Biochemist: The target is a transposase zinc-ribbon domain-containing protein from the Bacteroidota/Chlorobiota group.

Target sequence: MIFNKEITDTKLNELFTNKEKCLEFLAELKWTEGFVCKKCGSNNYCSGKTPFSRRCTKCKTEESATSGTIFHHCKFDISKAFYIAYNVCKAKQDLSTYEYARRLSLRQMTCWQFKEKIKKAIEASGEIPENWIEILK

Starting binder: GIKSIEFERFDGNLEAFVSFEDKDGENNTLIIFLSSLSEEIRGKSKEESLEIIAEVVRKVISFSDEKPDFSEDEVEEIIESIYEALQQ

Backbone model:
Amino acid sequence: MIFNKEITDTKLNELFTNKEKCLEFLAELKWTEGFVCKKCGSNNYCSGKTPFSRRCTKCKTEESATSGTIFHHCKFDISKAFYIAYNVCKAKQDLSTYEYARRLSLRQMTCWQFKEKIKKAIEASGEIPENWIEILK
Amino acid sequence: GIKSIEFERFDGNLEAFVSFEDKDGENNTLIIFLSSLSEEIRGKSKEESLEIIAEVVRKVISFSDEKPDFSEDEVEEIIESIYEALQQ
């Protein structure tokens, strides 16, 4: 319910151009409902060792902003990955991987590999959710 | 420097793609999402419209962690190109 408002153009421009702001946004999204440790279920956390990660204070398990999401182990600019996800899921503009590569100054194989992760996440849900942002969690 | 400025339209949205060579000599792209800008400049003079566009362009450049080192002439080229695209 918290994310039933459209993401503003100003925010999108920030997320498309700044990796740190993009990662921060993904962390806020992941933990919108509060922190729940994946290992032990505790709600208590502190900052982890990497940016925007969280460490459970009970069992010491660390969780990154991207773990368990389509952005896990993303080996290219995460803001460009977010652009692809936005276009596939929100704008429903499913461009060829050659077109994404051209738009983003990336290699076609890079775009193809990431688009496959998005496709698998959509298949796991059965379809793109009404609140498209759920694919990013 | 700027290598190209391209535009794409989809479902009433407009996006600009400013291709440039970064500090390391690698190709990169600055993406400027322009969808609400058409409405914001509706009914305004060209001078007022350029000022609004300039604010958006400079803000996006400032957000960029690639820190493109565009000259004032290059920034004006982006602003004017966006204005022309918004007239179409």
């Amino acid at each position: 319910m918290i994310f039933n408002k459209e993401i503003t153009d100003t925010k999108l421009n920030e997320l498309f151009t700044n990796k740190e702001k993009c990662l921060e946004f993904l962390a806020e999204l992941k933990w919108t409902e509060g922190f729940v440790c994946k290992k032990c279920g505790s709600n208590n956390y502190c900052s982890g060792k990497t940016p925007f990660s969280r460490r459970c204070t009970k069992c010491k398990t660390e969780e990154s902003a991207t773990s368990g999401t389509i952005f896990h182990h993303c080996k290219f600019d995460i803001s460009k990955a977010f652009y692809i996800a936005y276009n596939v899921c929100k704008a429903k503009q499913d461009l060829s991987t050659y077109e994404y590569a051209r738009r983003l100054s990336l290699r076609q194989m890079t775009c193809w590999q990431f688009k496959e992760k998005i496709k698998k996440a959509i298949e796991a849900s059965g379809e793109i959710p009404e609140n498209w942002i759920e694919i990013l969690k | 420097g700027i290598k190209s400025i391209e535009f794409e339209r989809f479902d009433g949205n407009l996006e600009a793609f400013v291709s440039f060579e970064d500090k390391d000599g690698e190709n990169n792209t600055l993406i400027i999402f322009l969808s609400s800008l058409s409405e914001e400049i509706r009914g305004k003079s060209k001078e007022e419209s350029l000022e609004i566009i300039a604010e958006v362009v400079r803000k996006v450049i400032s957000f960029s962690d690639e820190k493109p080192d565009f000259s004032e002439d290059e920034v004006e080229e982006i602003i004017e190109s966006i204005y022309e695209a918004l007239q179409q």

Structural biologist: All the structures and binding effects here are computed predictions, not laboratory measurements.

Biochemist: Is the binder mutant with tyrosine in place of Glu15, isoleucine in place of Leu30 and aspartate in place of Glu66 favourable or unfavourable for binding?

Structural biologist: Unfavourable, by prediction, so the starting binder remains the parent. On the second strand, Tyr15 gains packing against the target's Phe16 and a hydrogen bond to its Asn87, but loses the hydrogen bond to its Tyr83. The shorter Asp66 gives up a salt bridge to target Lys19 while staying near the negative Asp77, probably a poor trade.

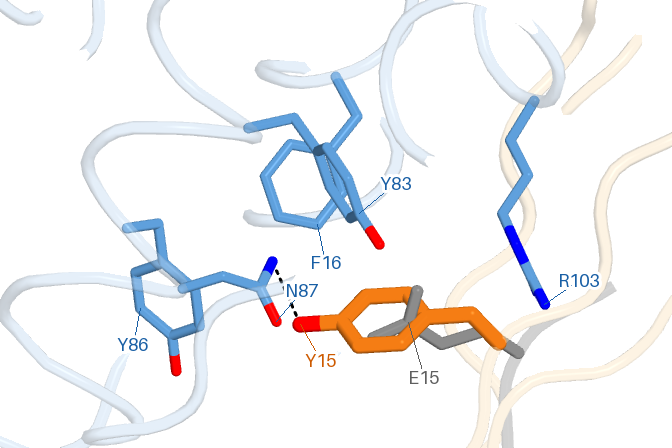
Tyrosine in place of Glu15 near target Phe16, Tyr83 and Asn87, with the old side chain gray, the new one orange and target residues blue. Dashes in these pictures mark polar contacts in a single prediction; the text counts only contacts that most of the models share.

Biochemist: Do isoleucine in place of Glu8 and tryptophan in place of both Phe10 and Asn28 reduce affinity?

Structural biologist: Yes, predicted affinity falls sharply, and the parent stays. On the first strand, Ile8 still rests against target Arg103 but cannot form glutamate's salt bridges, while Trp10 adds contact with target Ala91. Trp28 loses asparagine's hydrogen bond to target Lys80. The added hydrophobic bulk apparently fails to repay the lost polar contacts.

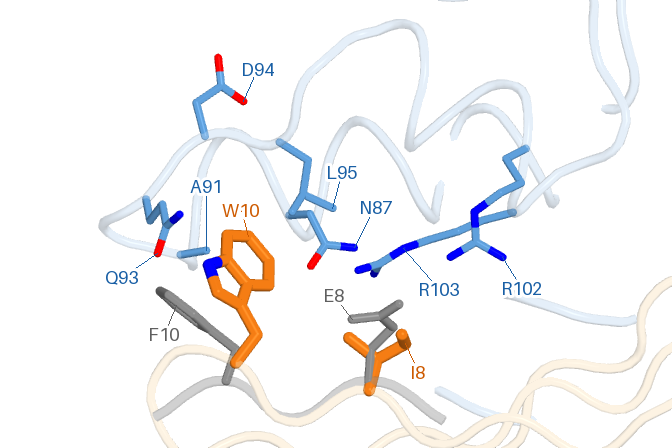
Tryptophan in place of Phe10 and isoleucine in place of Glu8, with target Ala91, Gln93 and Arg103.

Biochemist: With aspartate in place of Glu8, tryptophan in place of Phe10 and arginine in place of Ser36, does the mutant bind more or less avidly?

Structural biologist: Less avidly, the prediction suggests, so it is dropped. Asp8 keeps the salt bridge to target Arg103 but no longer reaches Arg102. Arg36 pairs with the target's Glu6, yet the binder's Asn28 and Thr29 lose hydrogen bonds to target Lys80 and Ser105. Those indirect losses may outweigh the new pairing.

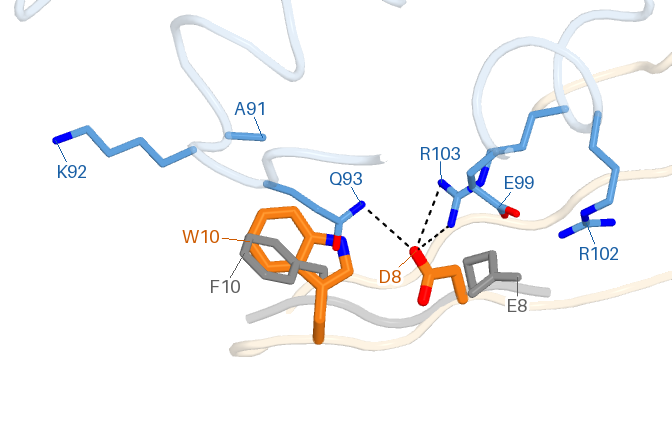
Aspartate in place of Glu8 and tryptophan in place of Phe10, with target Gln93, Arg102 and Arg103.

Biochemist: Will the target be bound less tightly with valine in place of Ser35 and leucine in place of Phe63?

Structural biologist: No, about equally tightly in the model, and the parent is retained. On the second helix, Leu63 preserves phenylalanine's packing against target Glu14 and its backbone hydrogen bond to Asn18, so the ring looks dispensable. Val35 bonds to target Asp9 through its backbone, without evident benefit.

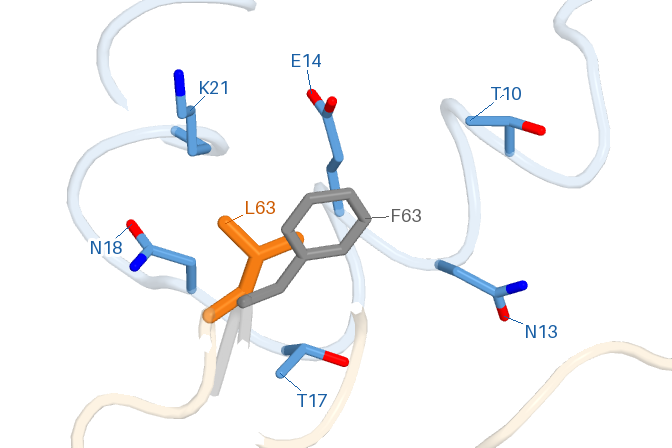
Leucine in place of Phe63, with target Glu14 and Asn18.

Biochemist: Do tyrosine in place of both Phe17 and Leu34, and glutamine in place of Ser64, tighten or loosen the modelled complex?

Structural biologist: They loosen it greatly in the model and are discarded. Tyr17 hydrogen-bonds to target Tyr83 and Arg103 but stops packing against Tyr83. Tyr34 and Gln64 settle against target Asp9 and Thr17, respectively, while the binder's Asp65 loses its backbone bond to that threonine. The original ring packing and backbone pairing may be worth more than these additions.

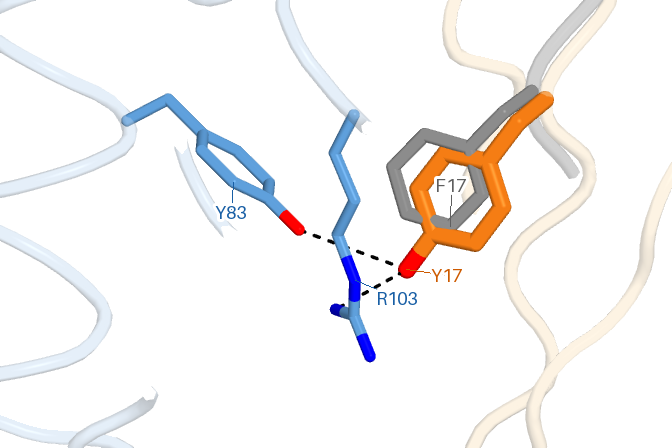
Tyrosine in place of Phe17, with target Tyr83 and Arg103.

Biochemist: Do glutamate in place of Phe17 and tyrosine in place of Asp65 undermine what the parent does well?

Structural biologist: Yes, predicted binding suffers badly, so neither is kept. In the parent, Phe17 lies against target Tyr83 and Arg103, and Asp65 pairs with target Lys19. The mutant cannot be placed reliably on the target, so blaming the loss of that ring or that charge is only a guess.

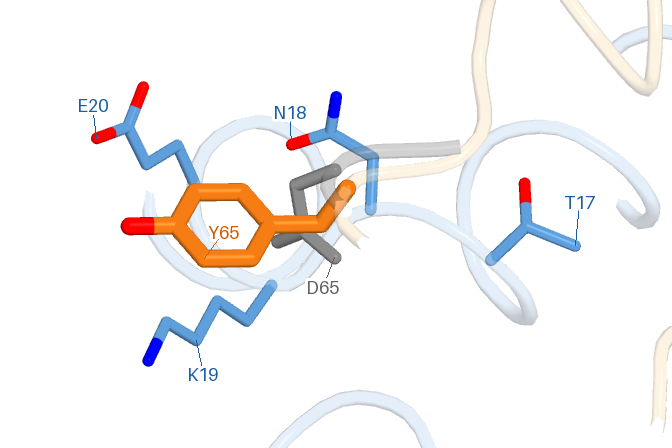
Tyrosine in place of Asp65, with target Thr17, Asn18 and Lys19.

Biochemist: Are aspartate in place of Glu6, glutamate in place of Thr29 and alanine in place of Ser36 favourable or unfavourable?

Structural biologist: Strongly unfavourable in the prediction, and the parent stands. Its Glu6 forms a salt bridge with target Arg102, its Thr29 hydrogen-bonds to target Arg103 and Ser105, and its Ser36 bonds to target Asp9. Disturbing these together may be too much, but no trustworthy arrangement emerges to show what takes their place.

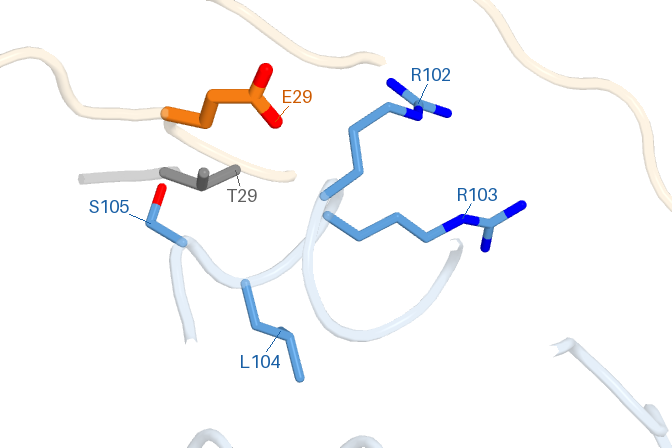
Glutamate in place of Thr29, with target Arg103, Leu104 and Ser105.

Biochemist: Do phenylalanine in place of Glu8 and serine in place of Asp65 reduce affinity?

Structural biologist: No, predicted affinity increases, and this mutant becomes the parent. Phe8 sacrifices the salt bridges to target Arg102 and Arg103 but still lies against Arg103, and it removes a negative charge near target Glu99. An aromatic face can suit arginine in a way the earlier isoleucine cannot. In the loop, Ser65 loses the salt bridge to target Lys19 but keeps hydrogen bonds to the target's backbone at Thr17 and Lys19. Either replacement could be responsible.

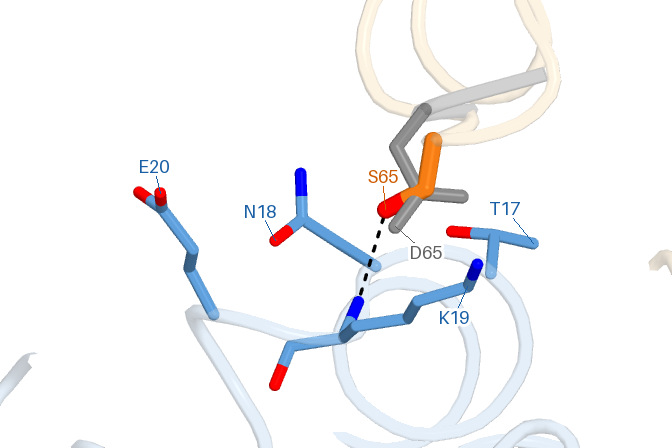
Serine in place of Asp65, with target Thr17, Asn18 and Lys19.

Biochemist: With histidine in place of both Asn28 and Ser64, is binding more or less avid?

Structural biologist: Less avid, as modelled, so both are set aside. His28 loses the hydrogen bond to target Lys80, as tryptophan did, and neighbouring Thr29 stops packing against target Arg103 and Leu104. His64 gains contact with target Thr17. A small amide may fit position 28 better than a ring, though neither ring appears alone.

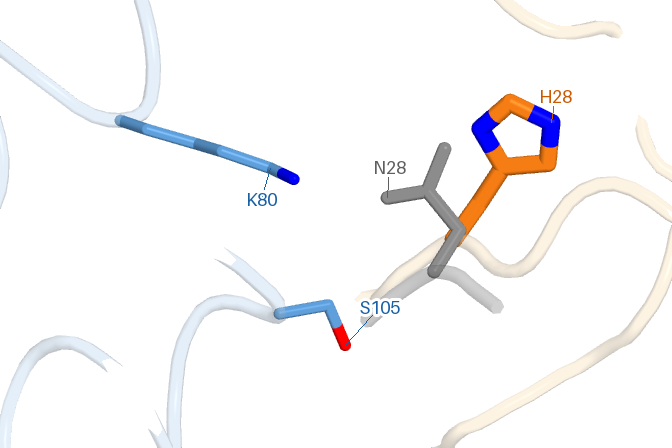
Histidine in place of Asn28, with target Lys80 and Ser105.

Biochemist: Will the target be held less tightly with glutamate in place of Phe10, asparagine in place of Asp11 and methionine in place of Phe33?

Structural biologist: No, more tightly by prediction, and all three pass into the new parent. Position 10 leaves target Lys92 and Gln93 for a salt bridge with Arg103, perhaps restoring the pairing that Glu8 once supplied. Asn11 gains contact with target Ala91. Flexible Met33 keeps the packing against target Asp9, Leu12 and Phe16, giving up Tyr86 and adding Asn13. Their contributions cannot be separated.

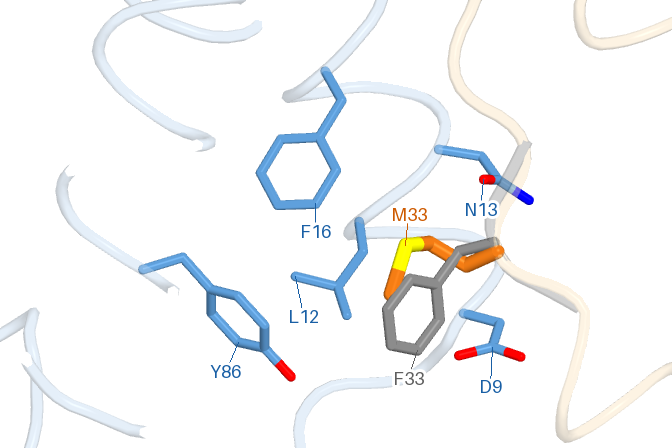
Methionine in place of Phe33, with target Asp9, Leu12, Asn13, Phe16 and Tyr86.

Biochemist: Do methionine in place of Glu15, glutamate in place of Ser36 and isoleucine in place of Phe63 tighten or loosen the complex?

Structural biologist: Neither; modelled binding is about the same, and the parent stays. Met15 loses the hydrogen bond to target Tyr83. Glu36 adds contact with target Thr8 and a bond to the backbone of Asp9, but brings like charges together, so gains and losses may cancel. Ile63 keeps phenylalanine's contacts.

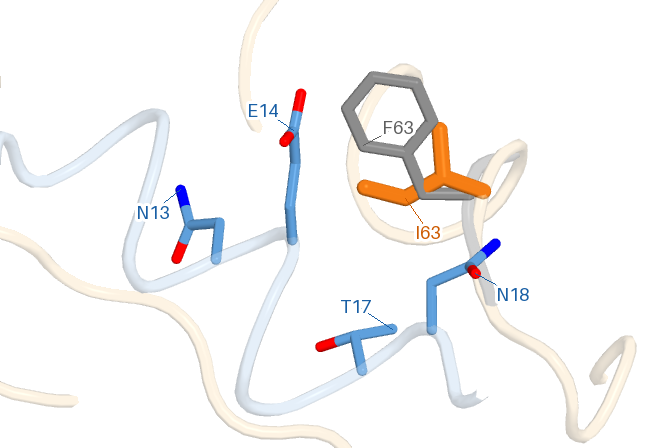
Isoleucine in place of Phe63, with target Glu14 and Asn18.

Biochemist: Do isoleucine in place of Leu30, valine in place of Ile32 and glutamine in place of Leu34 undermine the parent's strengths?

Structural biologist: Yes, severely in the prediction, so none is carried forward. Ile30 loses leucine's contact with target Thr17, while positions 32 and 34 hardly meet the target in either design. The binder's neighbouring Thr29, Ile31 and Met33 all lose some packing, suggesting that even modest replacements can unsettle the third strand.

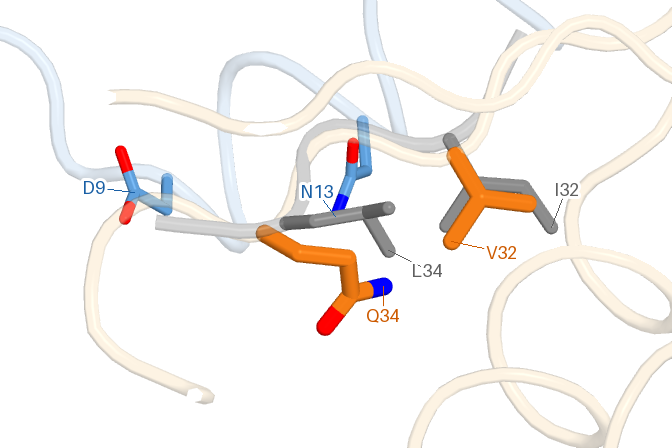
Glutamine in place of Leu34 and valine in place of Ile32, with target Asp9 and Asn13.

Biochemist: Are aspartate in place of Asn27 and proline in place of Asp69 favourable or unfavourable?

Structural biologist: Neither; the computed effect looks neutral, and the parent is unchanged. Position 27 only grazes target Ser105 with either side chain, and loop position 69 makes no lasting contact, so there is probably little to gain or lose.

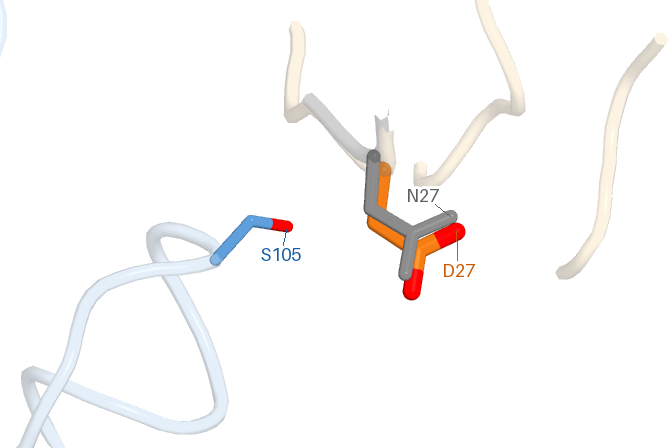
Aspartate in place of Asn27, with target Ser105.

Biochemist: Do valine in place of Phe7, methionine in place of Glu15 and glutamate in place of Ser36 reduce affinity?

Structural biologist: No, predicted affinity seems steady, leaving the same parent. Position 7 has no stable contact with the target either way. Met15 lies against target Tyr83 without glutamate's hydrogen bond, and Glu36 again combines extra contact with likely repulsion from target Asp9. New hydrogen bonds elsewhere, to target Tyr86 and Glu20, bring no clear advantage.

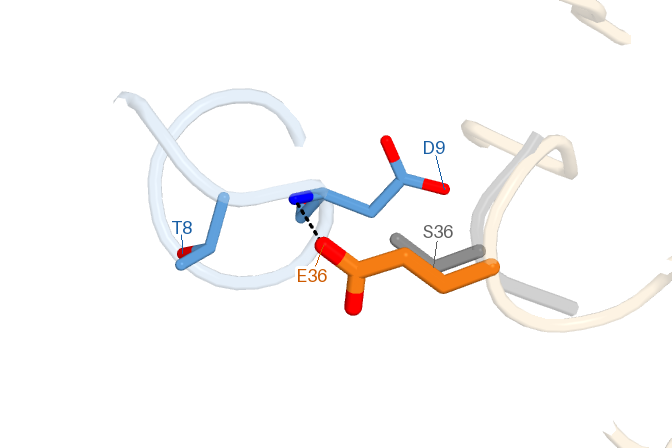
Glutamate in place of Ser36, with target Thr8 and Asp9.

Biochemist: With aspartate in place of Asn27 and valine in place of Thr29, does the mutant bind more or less avidly?

Structural biologist: Apparently neither; predicted binding holds level, and the parent remains. Valine has threonine's branched shape without its hydroxyl. It stays against target Leu104 but loses the hydrogen bonds to Lys80, Arg103 and Ser105. Compact shape may therefore matter more here than hydrogen bonding, which would also fit the poor showing of the mutant containing Glu29.

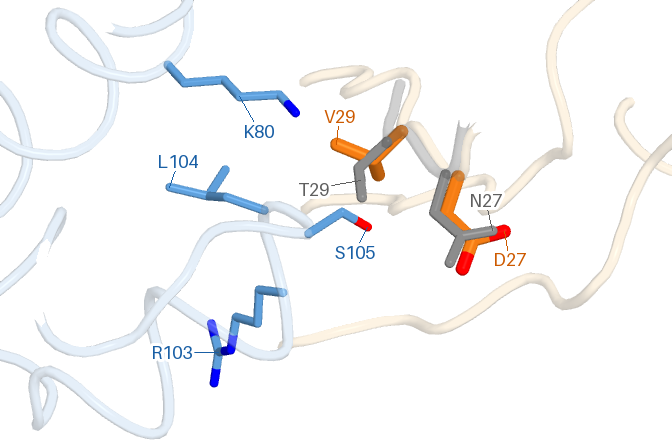
Valine in place of Thr29 and aspartate in place of Asn27, with target Lys80, Arg103, Leu104 and Ser105.

Biochemist: Will the target be bound less tightly with proline in place of Ile31, threonine in place of Ser35 and glutamine in place of Glu76?

Structural biologist: No, about as tightly in the model, so the parent is kept. Pro31 retains contact with target Phe16 and exchanges Tyr83 and Leu104 for Thr17. Thr35 keeps the backbone bond to target Asp9, and Gln76 stays out of the interface. Proline often disrupts strands, and the contacts don't fully explain its tolerance here.

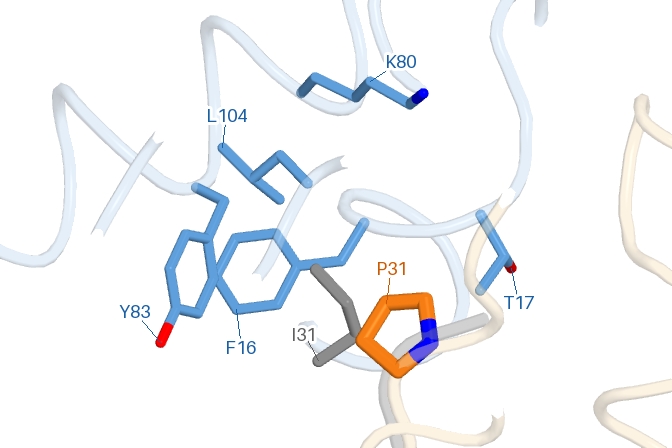
Proline in place of Ile31, with target Phe16, Thr17, Tyr83 and Leu104.

Biochemist: Do aspartate in place of both Glu6 and Ser35, and tryptophan in place of Met33, tighten or loosen the complex?

Structural biologist: They loosen the modelled complex considerably and are rejected. The shorter Asp6 loses the salt bridge to target Arg102. Trp33 reaches target Tyr86 and hydrogen-bonds to Asp9, but stops packing against Asn13, while the binder's Asp35 keeps its backbone bond. Elsewhere, binder Glu10 loses its pairing with target Arg103, so disengaging these arginines is a plausible cause.

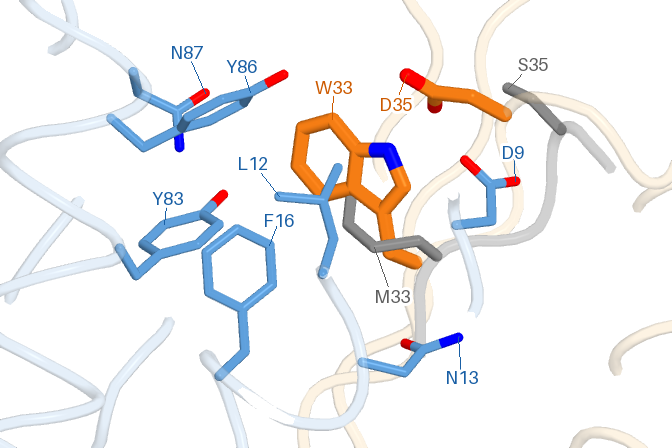
Tryptophan in place of Met33 and aspartate in place of Ser35, with target Asp9, Asn13, Phe16 and Tyr86.

Biochemist: Which design comes out best overall?

Structural biologist: The parent carrying Phe8, Glu10, Asn11, Met33 and Ser65. It is predicted to bind far better than the starting binder, with a confidently modelled interface.

Its sequence: GIKSIEFFRENGNLEAFVSFEDKDGENNTLIIMLSSLSEEIRGKSKEESLEIIAEVVRKVISFSSEKPDFSEDEVEEIIESIYEALQQ

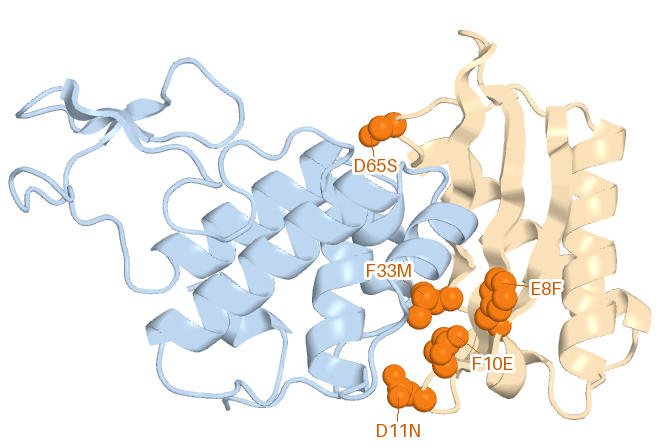
The whole final complex, with the target pale blue, the binder pale orange and side chains that differ from the start as orange spheres.

Biochemist: What does this target want from a binder?

Structural biologist: The predictions favour meeting the target's Arg102 and Arg103 with both charge and aromatic packing: glutamates at binder positions 6 and 10, and phenylalanines at 8 and 17, the latter also against target Tyr83. Along the binder's third strand, they favour asparagine at 28, a compact branched residue at 29, leucine at 30, and nonpolar side chains at 31 and 33 against target Phe16, with methionine at 33 in the best design. Hydrogen bonds involving the backbone engage target Asp9, Asn13 and Thr17 to Lys19; serines suffice at binder positions 36 and 65, and several hydrophobic residues suit 63.

Because the replacements come in groups, the warnings are inferences. The predictions argue against shortening binder Glu6 or Glu66, putting rings at 28 or tryptophan at 10 or 33, making 17 more polar, enlarging Ser64, or disturbing Leu30 and Leu34.